The target is shikimate kinase from Brotocaccenecus cirricatena.

Target sequence: MRNLIFVGLPGSGKSTVGRLCAKALNLPFVDADKFLEQREGRSVADIFASSGEGYFRDLESRVLAELCRREGIVLATGGGAVLRRENRRLLRDGGLVIFLDRSPWAIRRTLRRQGRPLLTDDDAIFRLARQRRDLYRAAAHHSVNKSTARQAAEEAVRLWREEQT

Starting minibinder sequence: MSVTPESFAKMSKAERQKVIDYLKAEAKAYAERVEKRAKESGDEDAFVISADDLFDLLLASLQ

Predicted complex (target, then binder):
Amino acid sequence: MRNLIFVGLPGSGKSTVGRLCAKALNLPFVDADKFLEQREGRSVADIFASSGEGYFRDLESRVLAELCRREGIVLATGGGAVLRRENRRLLRDGGLVIFLDRSPWAIRRTLRRQGRPLLTDDDAIFRLARQRRDLYRAAAHHSVNKSTARQAAEEAVRLWREEQT
Amino acid sequence: MSVTPESFAKMSKAERQKVIDYLKAEAKAYAERVEKRAKESGDEDAFVISADDLFDLLLASLQ
Repeated sequence: MRNLIFVGLPGSGKSTVGRLCAKALNLPFVDADKFLEQREGRSVADIFASSGEGYFRDLESRVLAELCRREGIVLATGGGAVLRRENRRLLRDGGLVIFLDRSPWAIRRTLRRQGRPLLTDDDAIFRLARQRRDLYRAAAHHSVNKSTARQAAEEAVRLWREEQT
Repeated sequence: MSVTPESFAKMSKAERQKVIDYLKAEAKAYAERVEKRAKESGDEDAFVISADDLFDLLLASLQ
């Protein structure tokens, strides 16, 4: 049974969509960042603060290598997981990779609607999109862009089931 | 808070730590507010940003 793997910008709904897919498929859901935090006994933020980005990225690569060797899981990845070419290869070889291609406009609108954003720079999501979108596409077999998390999950499930037949 | 990529790059380790702690606290507080509002509205299909995702976004905005 192939893994179902989600990549995308922060706020693209990787965990929300992933949980919906896992429930629909009756498969385990794993969030890579939470898995990493559980192994380290520290939050991602604390790892960045105390040990730095390079250390976090090394941990992330190790965690992705382990999780991608599993079978029949739904995996949500951190927004920066695709930065390393090694990780993009691990993901593509590890399962069916879906890019949740929410536009930075849609993400910013969601952040504004769900409360005042914490951002000091309202355009940061656009710069991230410019820097990372080609990397998400390179990591992914399919792109999905739907108006709701439920619709995105339904499309992801359809794609995953087609791969099983 | 008026931290920029340029000012952040010039900070000492201790100063960066304070900014990172601030971003962590703000990301957690925001994620808690979003979860509360989604529960009160009953919008279970809404896209929700996690604290870790928001921290990634905030930190990346300084780099």

Every structure and outcome here comes from prediction, and none has been confirmed by experiment.

## E26A+A46S

The binder's E26, in helix 2, rests against target L118, while its loop residue A46 grazes target T16. What does E26A+A46S do?

The calculation is indifferent, so the starting design remains the incumbent, the best so far. A26 has no lasting contact and S46 only brushes the target, suggesting that the glutamate's packing adds little.

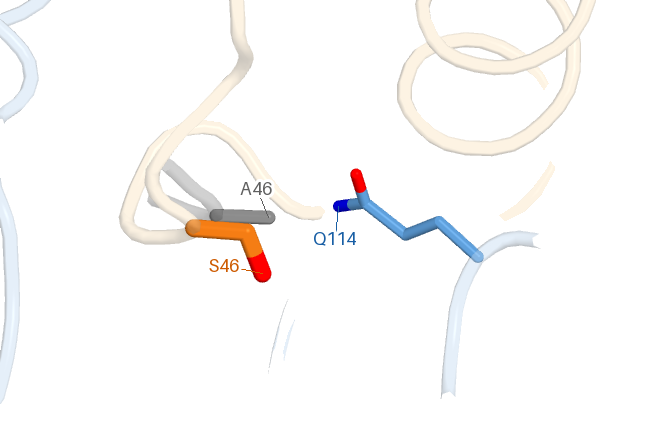
A46S near target Q114, with the old side chain gray, the new one orange and the target blue. The close-ups each come from a single predicted structure, whose polar contacts are dashed; some don't hold up in repeat predictions, and the text doesn't count them.

## V34F+L57W+L58R

Binder V34 meets target Q114, and in helix 3, L57 lies against target P10, A124 and I125, and L58 against L119. Do the larger side chains of V34F+L57W+L58R help?

They come out about even and are not kept. F34 still meets Q114, W57 hydrogen bonds to the P10 backbone, and R58 adds target T120. Binder Y30 and F47 each lose a hydrogen bond, which may offset the gains.

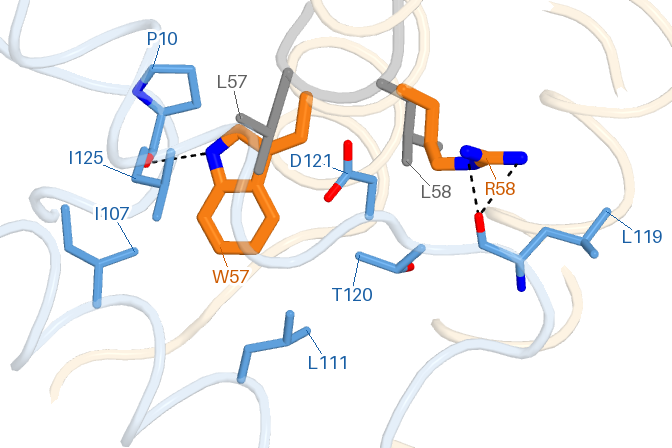
L57W+L58R among target P10, I107, L111, L119, T120 and I125.

## D53N+Q63G

In helix 3, binder D53 touches target P10, hydrogen bonds to the G11 backbone and forms a salt bridge with K14. The binder's terminal Q63 has no stable partner. How does D53N+Q63G fare?

It is disfavored by the calculation, and the binder cannot be placed reliably. Asparagine keeps aspartate's shape without its charge, so the lost pairing with K14 is the likelier cause, although neither mutation is tested alone.

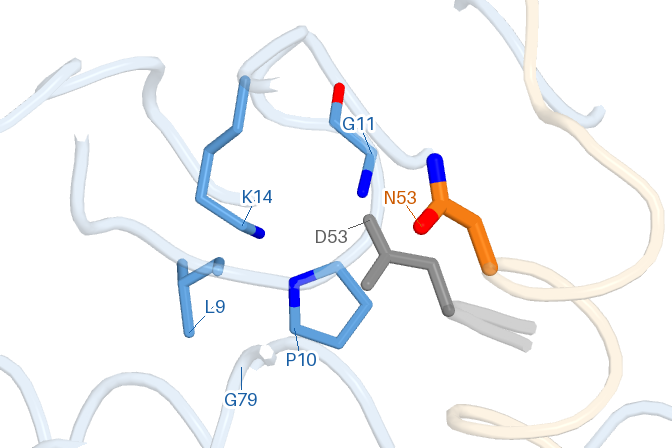
D53N beside target P10, G11 and K14.

## F47V+L57W

The binder's loop residue F47 nestles among target S12, G13, R102, T148 and A149, its backbone bonded to Q114. What if F47V+L57W shrinks it while enlarging the leucine by target I125?

The calculation disfavors the pair and finds no dependable binding arrangement. W57 is tolerated in an earlier combination, so suspicion falls on valine, which probably cannot fill the ring's space.

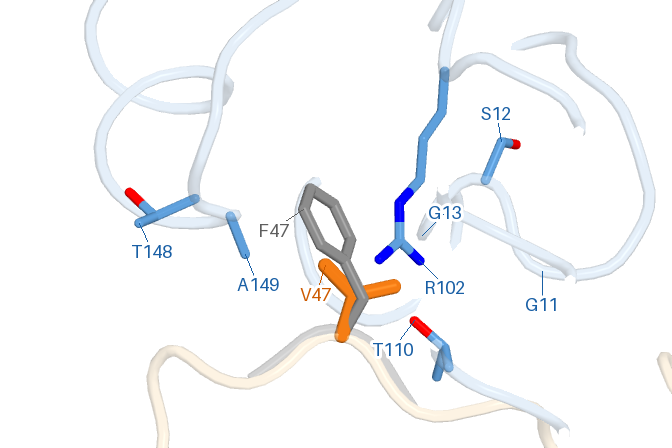
F47V amid target S12, G13, R102, T148 and A149.

## V3N+D53T+L59V

Binder V3 has no regular contact, D53 pairs with target K14, and L59 leans on target F48. Where does V3N+D53T+L59V land?

It is disfavored, with its position on the target uncertain. Removing the charge at 53 is again a plausible cause, though the other mutations may contribute.

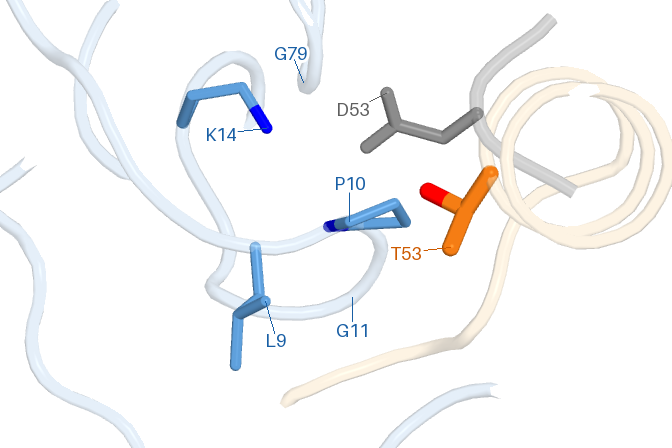
D53T facing target P10, G11 and K14.

## E26N+Y30E+R37E

On helix 2, binder Y30 covers target L111, G115, R116 and P117, hydrogen bonding to the backbones of L111 and G115. Binder E26 meets target L118, and R37 skims target Q114. What follows from E26N+Y30E+R37E?

The calculation favors the incumbent and leaves the variant's placement unresolved. Glutamate is probably a poor substitute for a broad ring lying on this target loop, but its effect is not isolated.

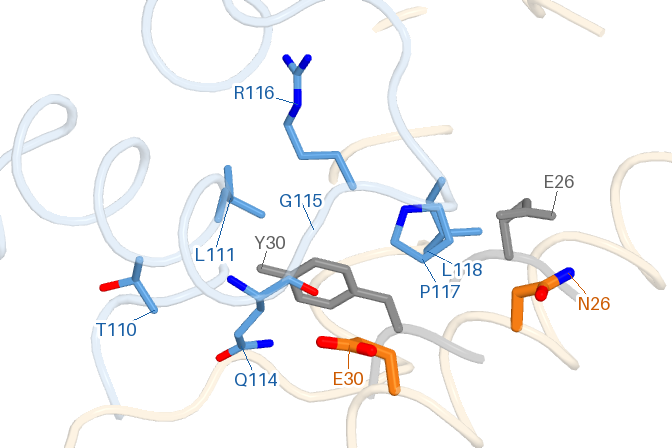
Y30E+E26N along target L111, G115, R116, P117 and L118.

## Y30F+D52W+D56S

Binder Y30 bonds to the target backbone, D52 sits near the like charges of target D33 and E37, and D56 touches target P10 and pairs with R132. What comes of Y30F+D52W+D56S?

Little changes overall, and the incumbent stays. F30 contacts target Q114 and G115, W52 lies against D33, E37 and V44 with a hydrogen bond to D33, and S56 scarcely reaches P10. The hydroxyl and the R132 salt bridge seem dispensable, unless tryptophan compensates for them.

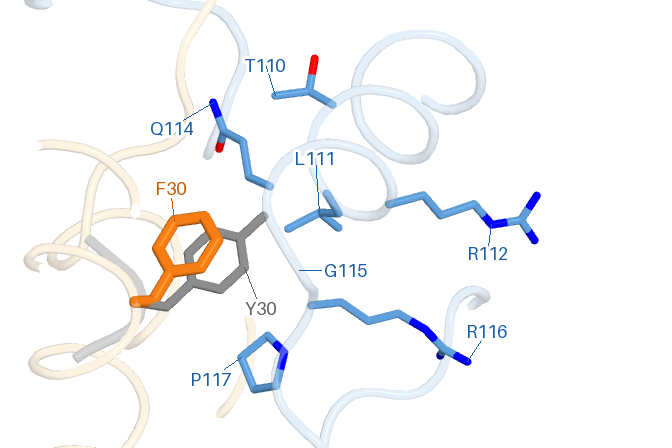
Y30F with target L111, Q114, G115 and P117.

## D52I

Binder D52 faces the acidic target residues D33 and E37. Does removing its charge with D52I matter?

The calculation has no real preference, and the mutation is set aside. I52 packs against both acids, so the apparent repulsion may cost little.

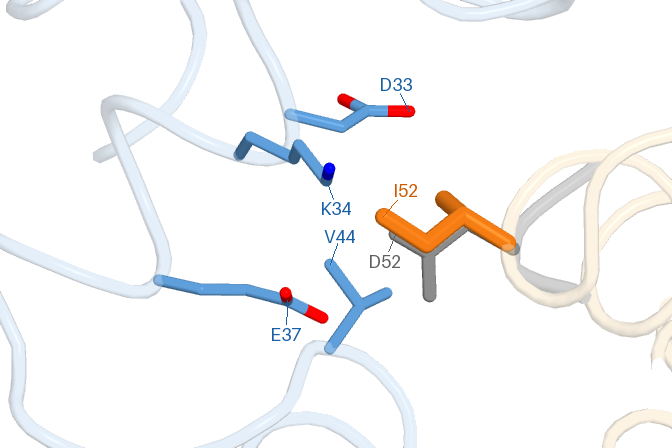
D52I next to target D33, K34, E37 and V44.

## V48F+Q63N

The binder's loop residue V48 only brushes target T16, and Q63 has no lasting contact. How is V48F+Q63N received?

It is disfavored, and no trustworthy placement emerges. A bulky ring at 48 might disturb the loop carrying binder F47, though the sparse original contacts do not establish this.

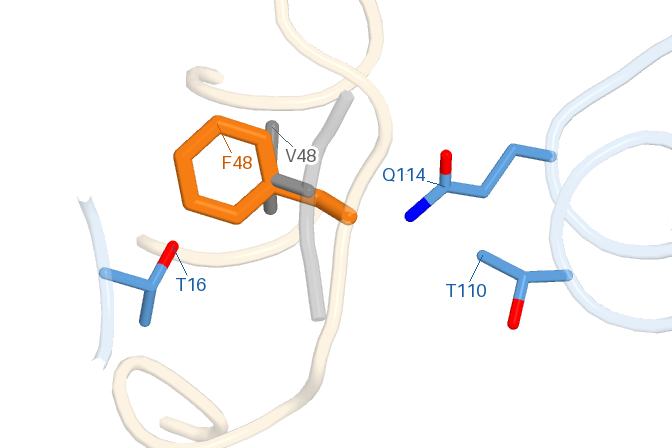
V48F near target T16, T110 and Q114.

## A27V

Binder A27, in helix 2, makes no consistent contact with the target. Can A27V have an effect from there?

The outcome is essentially unchanged, and alanine stays. V27 also lacks a partner, but its neighbors rearrange: binder Y30, R33 and R37 gain hydrogen bonds, while Y30 loses contact with target L111 and R116. These shifts may cancel.

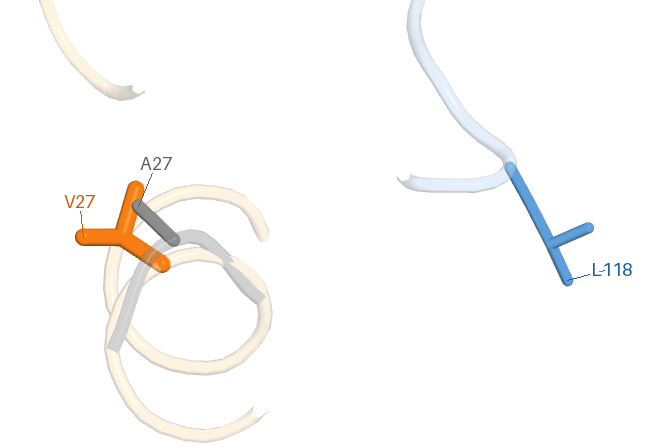
A27V and target L118.

## F55L+L59F

In helix 3, binder F55 sits against target A45 and F48, and L59 also touches F48. What happens when F55L+L59F swaps them?

It is roughly a tie, leaving the incumbent in place. L55 hardly reaches A45, while F59 takes over A45 and F48. This patch appears to accept a ring from either turn of the helix.

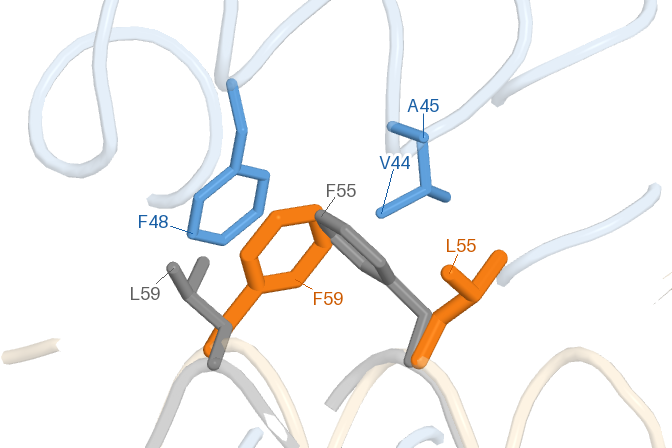
F55L+L59F opposite target V44, A45 and F48.

## L57R+L58M+L59E

Binder L57 contacts target P10, A124 and I125, while L58 and L59 contact target L119 and F48, respectively. What does L57R+L58M+L59E bring?

The calculation strongly disfavors it and cannot settle how it docks. Placing charges against nonpolar surfaces probably costs them their surrounding water with little in return, although no single mutation can be blamed.

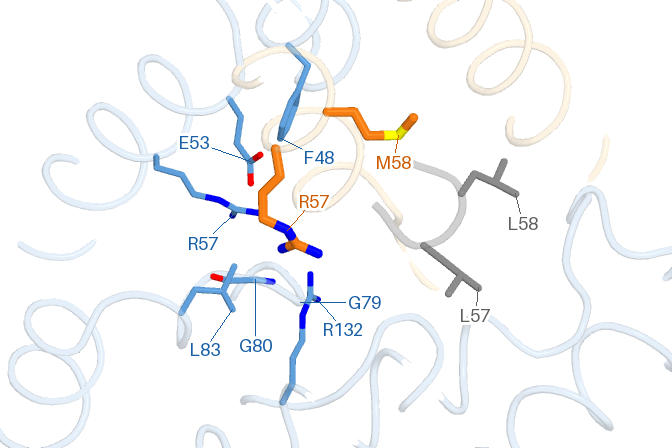
L57R+L58M, overlaid on the earlier design's pose, with target F48, E53, R57 and R132.

## Y30L

Binder Y30 spreads over target L111, G115, R116 and P117. Is a nonpolar side chain enough, as in Y30L?

The mutation is disfavored, and its contacts cannot be assigned reliably. Since the phenylalanine variant holds level and the glutamate variant does not, a flat aromatic ring seems to be what matters.

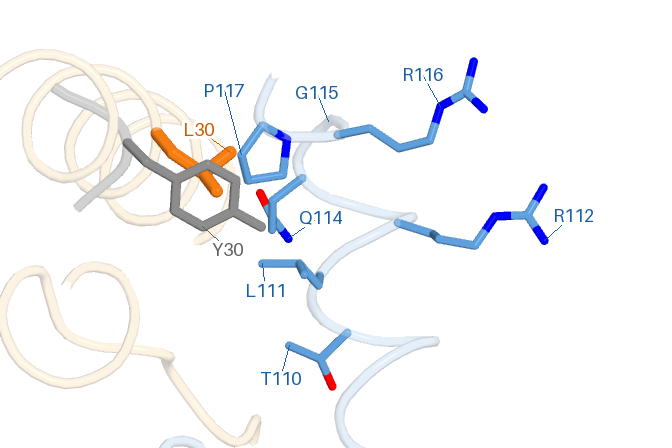
Y30L against target L111, G115, R116 and P117.

## D56F

Binder D56 touches target P10 and forms a salt bridge with R132. What happens when D56F trades that charge for a ring?

The calculation favors it, making this the new incumbent. The ring packs against V44 and F56 of the target, and binder D52 also gains contact with V44. Covering this hydrophobic patch probably outweighs the salt bridge, and the earlier serine would be too small to do so.

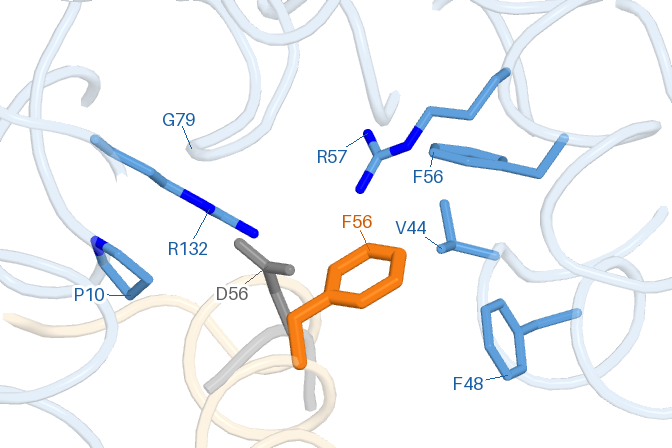
D56F among target P10, V44, F48, F56 and R132.

## L54Y

In helix 3, binder L54 rests on target P117. Does L54Y change the picture?

It is neither favored nor disfavored, so leucine stays. Y54 meets the same proline and finds no new partner, which may explain why its extra size earns nothing.

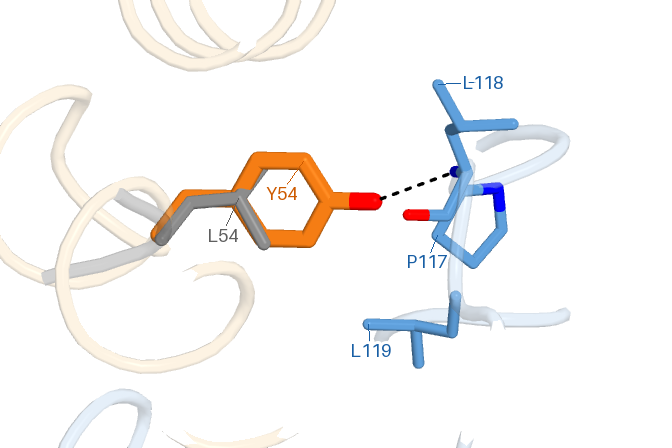
L54Y beside target P117, L118 and L119.

## Q17K+V48Q+L62I

Binder Q17, in helix 2, skims target A49 and S50, V48 grazes target T16, and L62 has no regular contact. What about Q17K+V48Q+L62I?

This variant is favored, and all three mutations join D56F in the incumbent. K17 only brushes A49 and I62 has no steady partner, but the Q48 backbone hydrogen bonds to T16 and binder D45 gains target L20. A better seated loop is a plausible reason, though the credit cannot be divided.

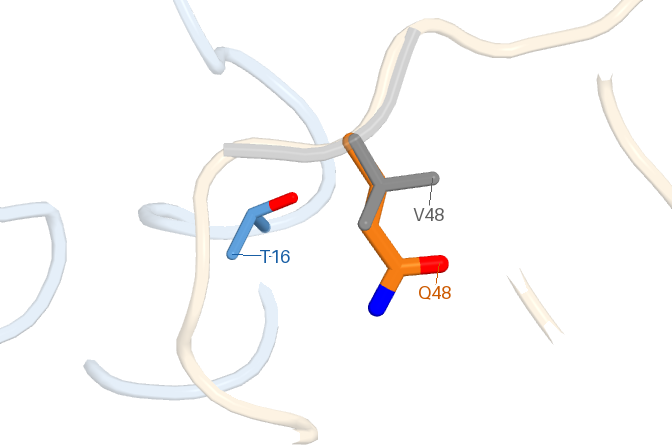
V48Q next to target T16.

## K24G+A46E

In helix 2, binder K24 lies against target A45 and forms a salt bridge with D46, while binder A46 lightly touches target T16. Which way does K24G+A46E go?

It is favored by the calculation, and both mutations are carried forward. G24 scarcely meets A45, and E46 only skirts target T16, R113 and A149. The contacts do not explain the gain.

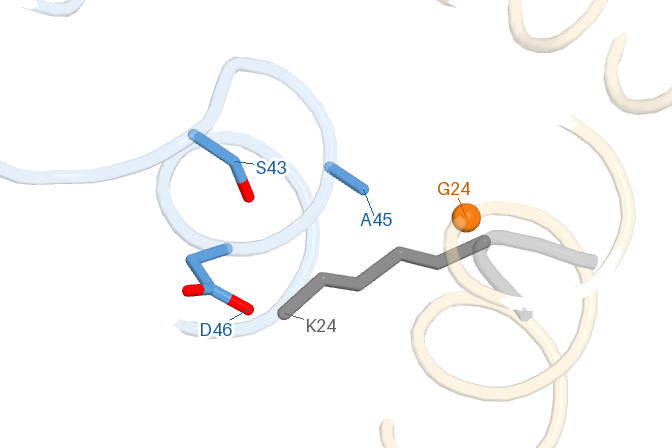
K24G near target S43, A45 and D46.

## D53W

Binder D53 engages target P10, G11 and K14, but also lies near the like charge of target D33. How does D53W compare?

The calculation disfavors it heavily, yielding no credible docking. As with asparagine and threonine, the charge is gone, and tryptophan's bulk probably adds crowding.

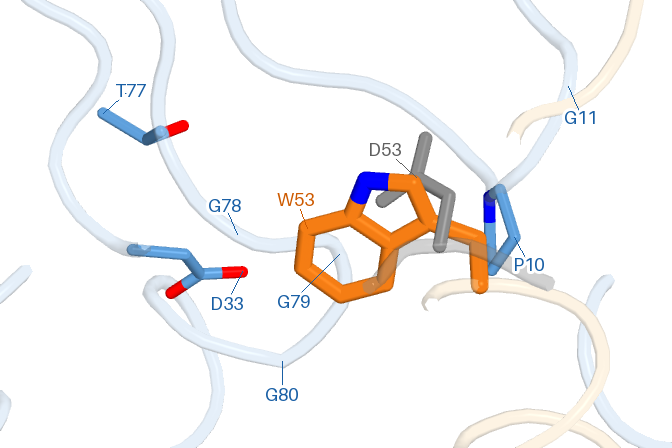
D53W amid target P10, G11, D33 and G79.

## V34T+D52V+Q63L

Binder V34 meets target Q114, and Q63 has no stable contact. Binder D52 now touches target D33 and V44 and pairs with K34, amid several acids. What does V34T+D52V+Q63L do?

It draws about level and is not adopted. T34 and V52 keep the packing, and L63 finds no partner. Binder D53 trades its hydrogen bond to the target's G11 backbone for one to G79. Relief from repulsion at 52 may balance the lost salt bridge.

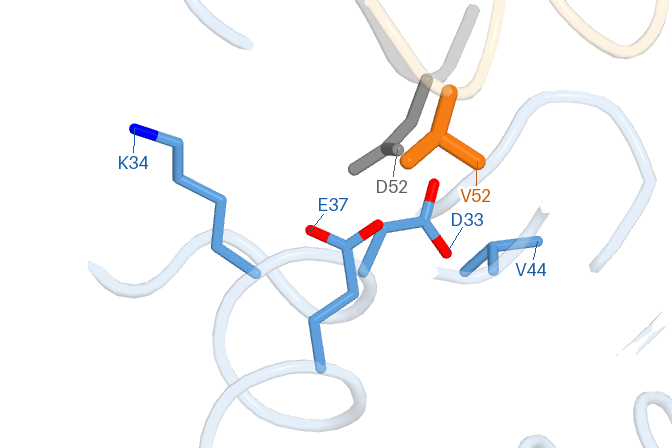
D52V facing target D33, K34, E37 and V44.

## What the target asks of a binder

The best design carries Q17K+K24G+A46E+V48Q+D56F. The calculation favors it over the start by a wide margin and predicts its interface with confidence.

Its sequence: MSVTPESFAKMSKAERKKVIDYLGAEAKAYAERVEKRAKESGDEDEFQISADDLFFLLLASIQ

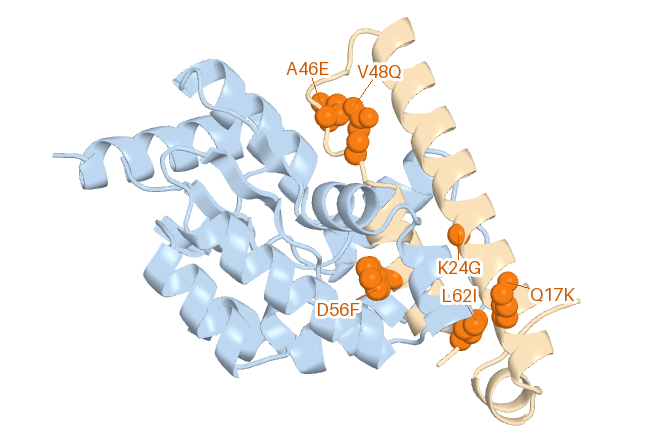
The whole final complex, with the target pale blue, the binder pale orange and the mutated side chains as orange spheres.

The predictions favor an aspartate at binder position 53, facing target G11 and K14, and an aromatic ring at 30, over the target loop around G115. They also appear to favor a ring at 47, beside target S12 and G13. Helix 3 does best with a hydrophobic face: phenylalanine at 56 against target V44, F48 and F56, a ring at 55 or 59, and nonpolar side chains at 57 and 59. D56F is the only gain traced to a single mutation, while glutamine at 48 and the other retained changes are supported only in combination.

Binder positions 34, 52 and 58 accept varied chemistry, and the salt bridges from 24 and 56 can be given up. The predictions argue against replacing D53 or removing the ring at 30 and, less certainly, against shrinking F47, putting a bulky ring at 48, or charging 57 and 59.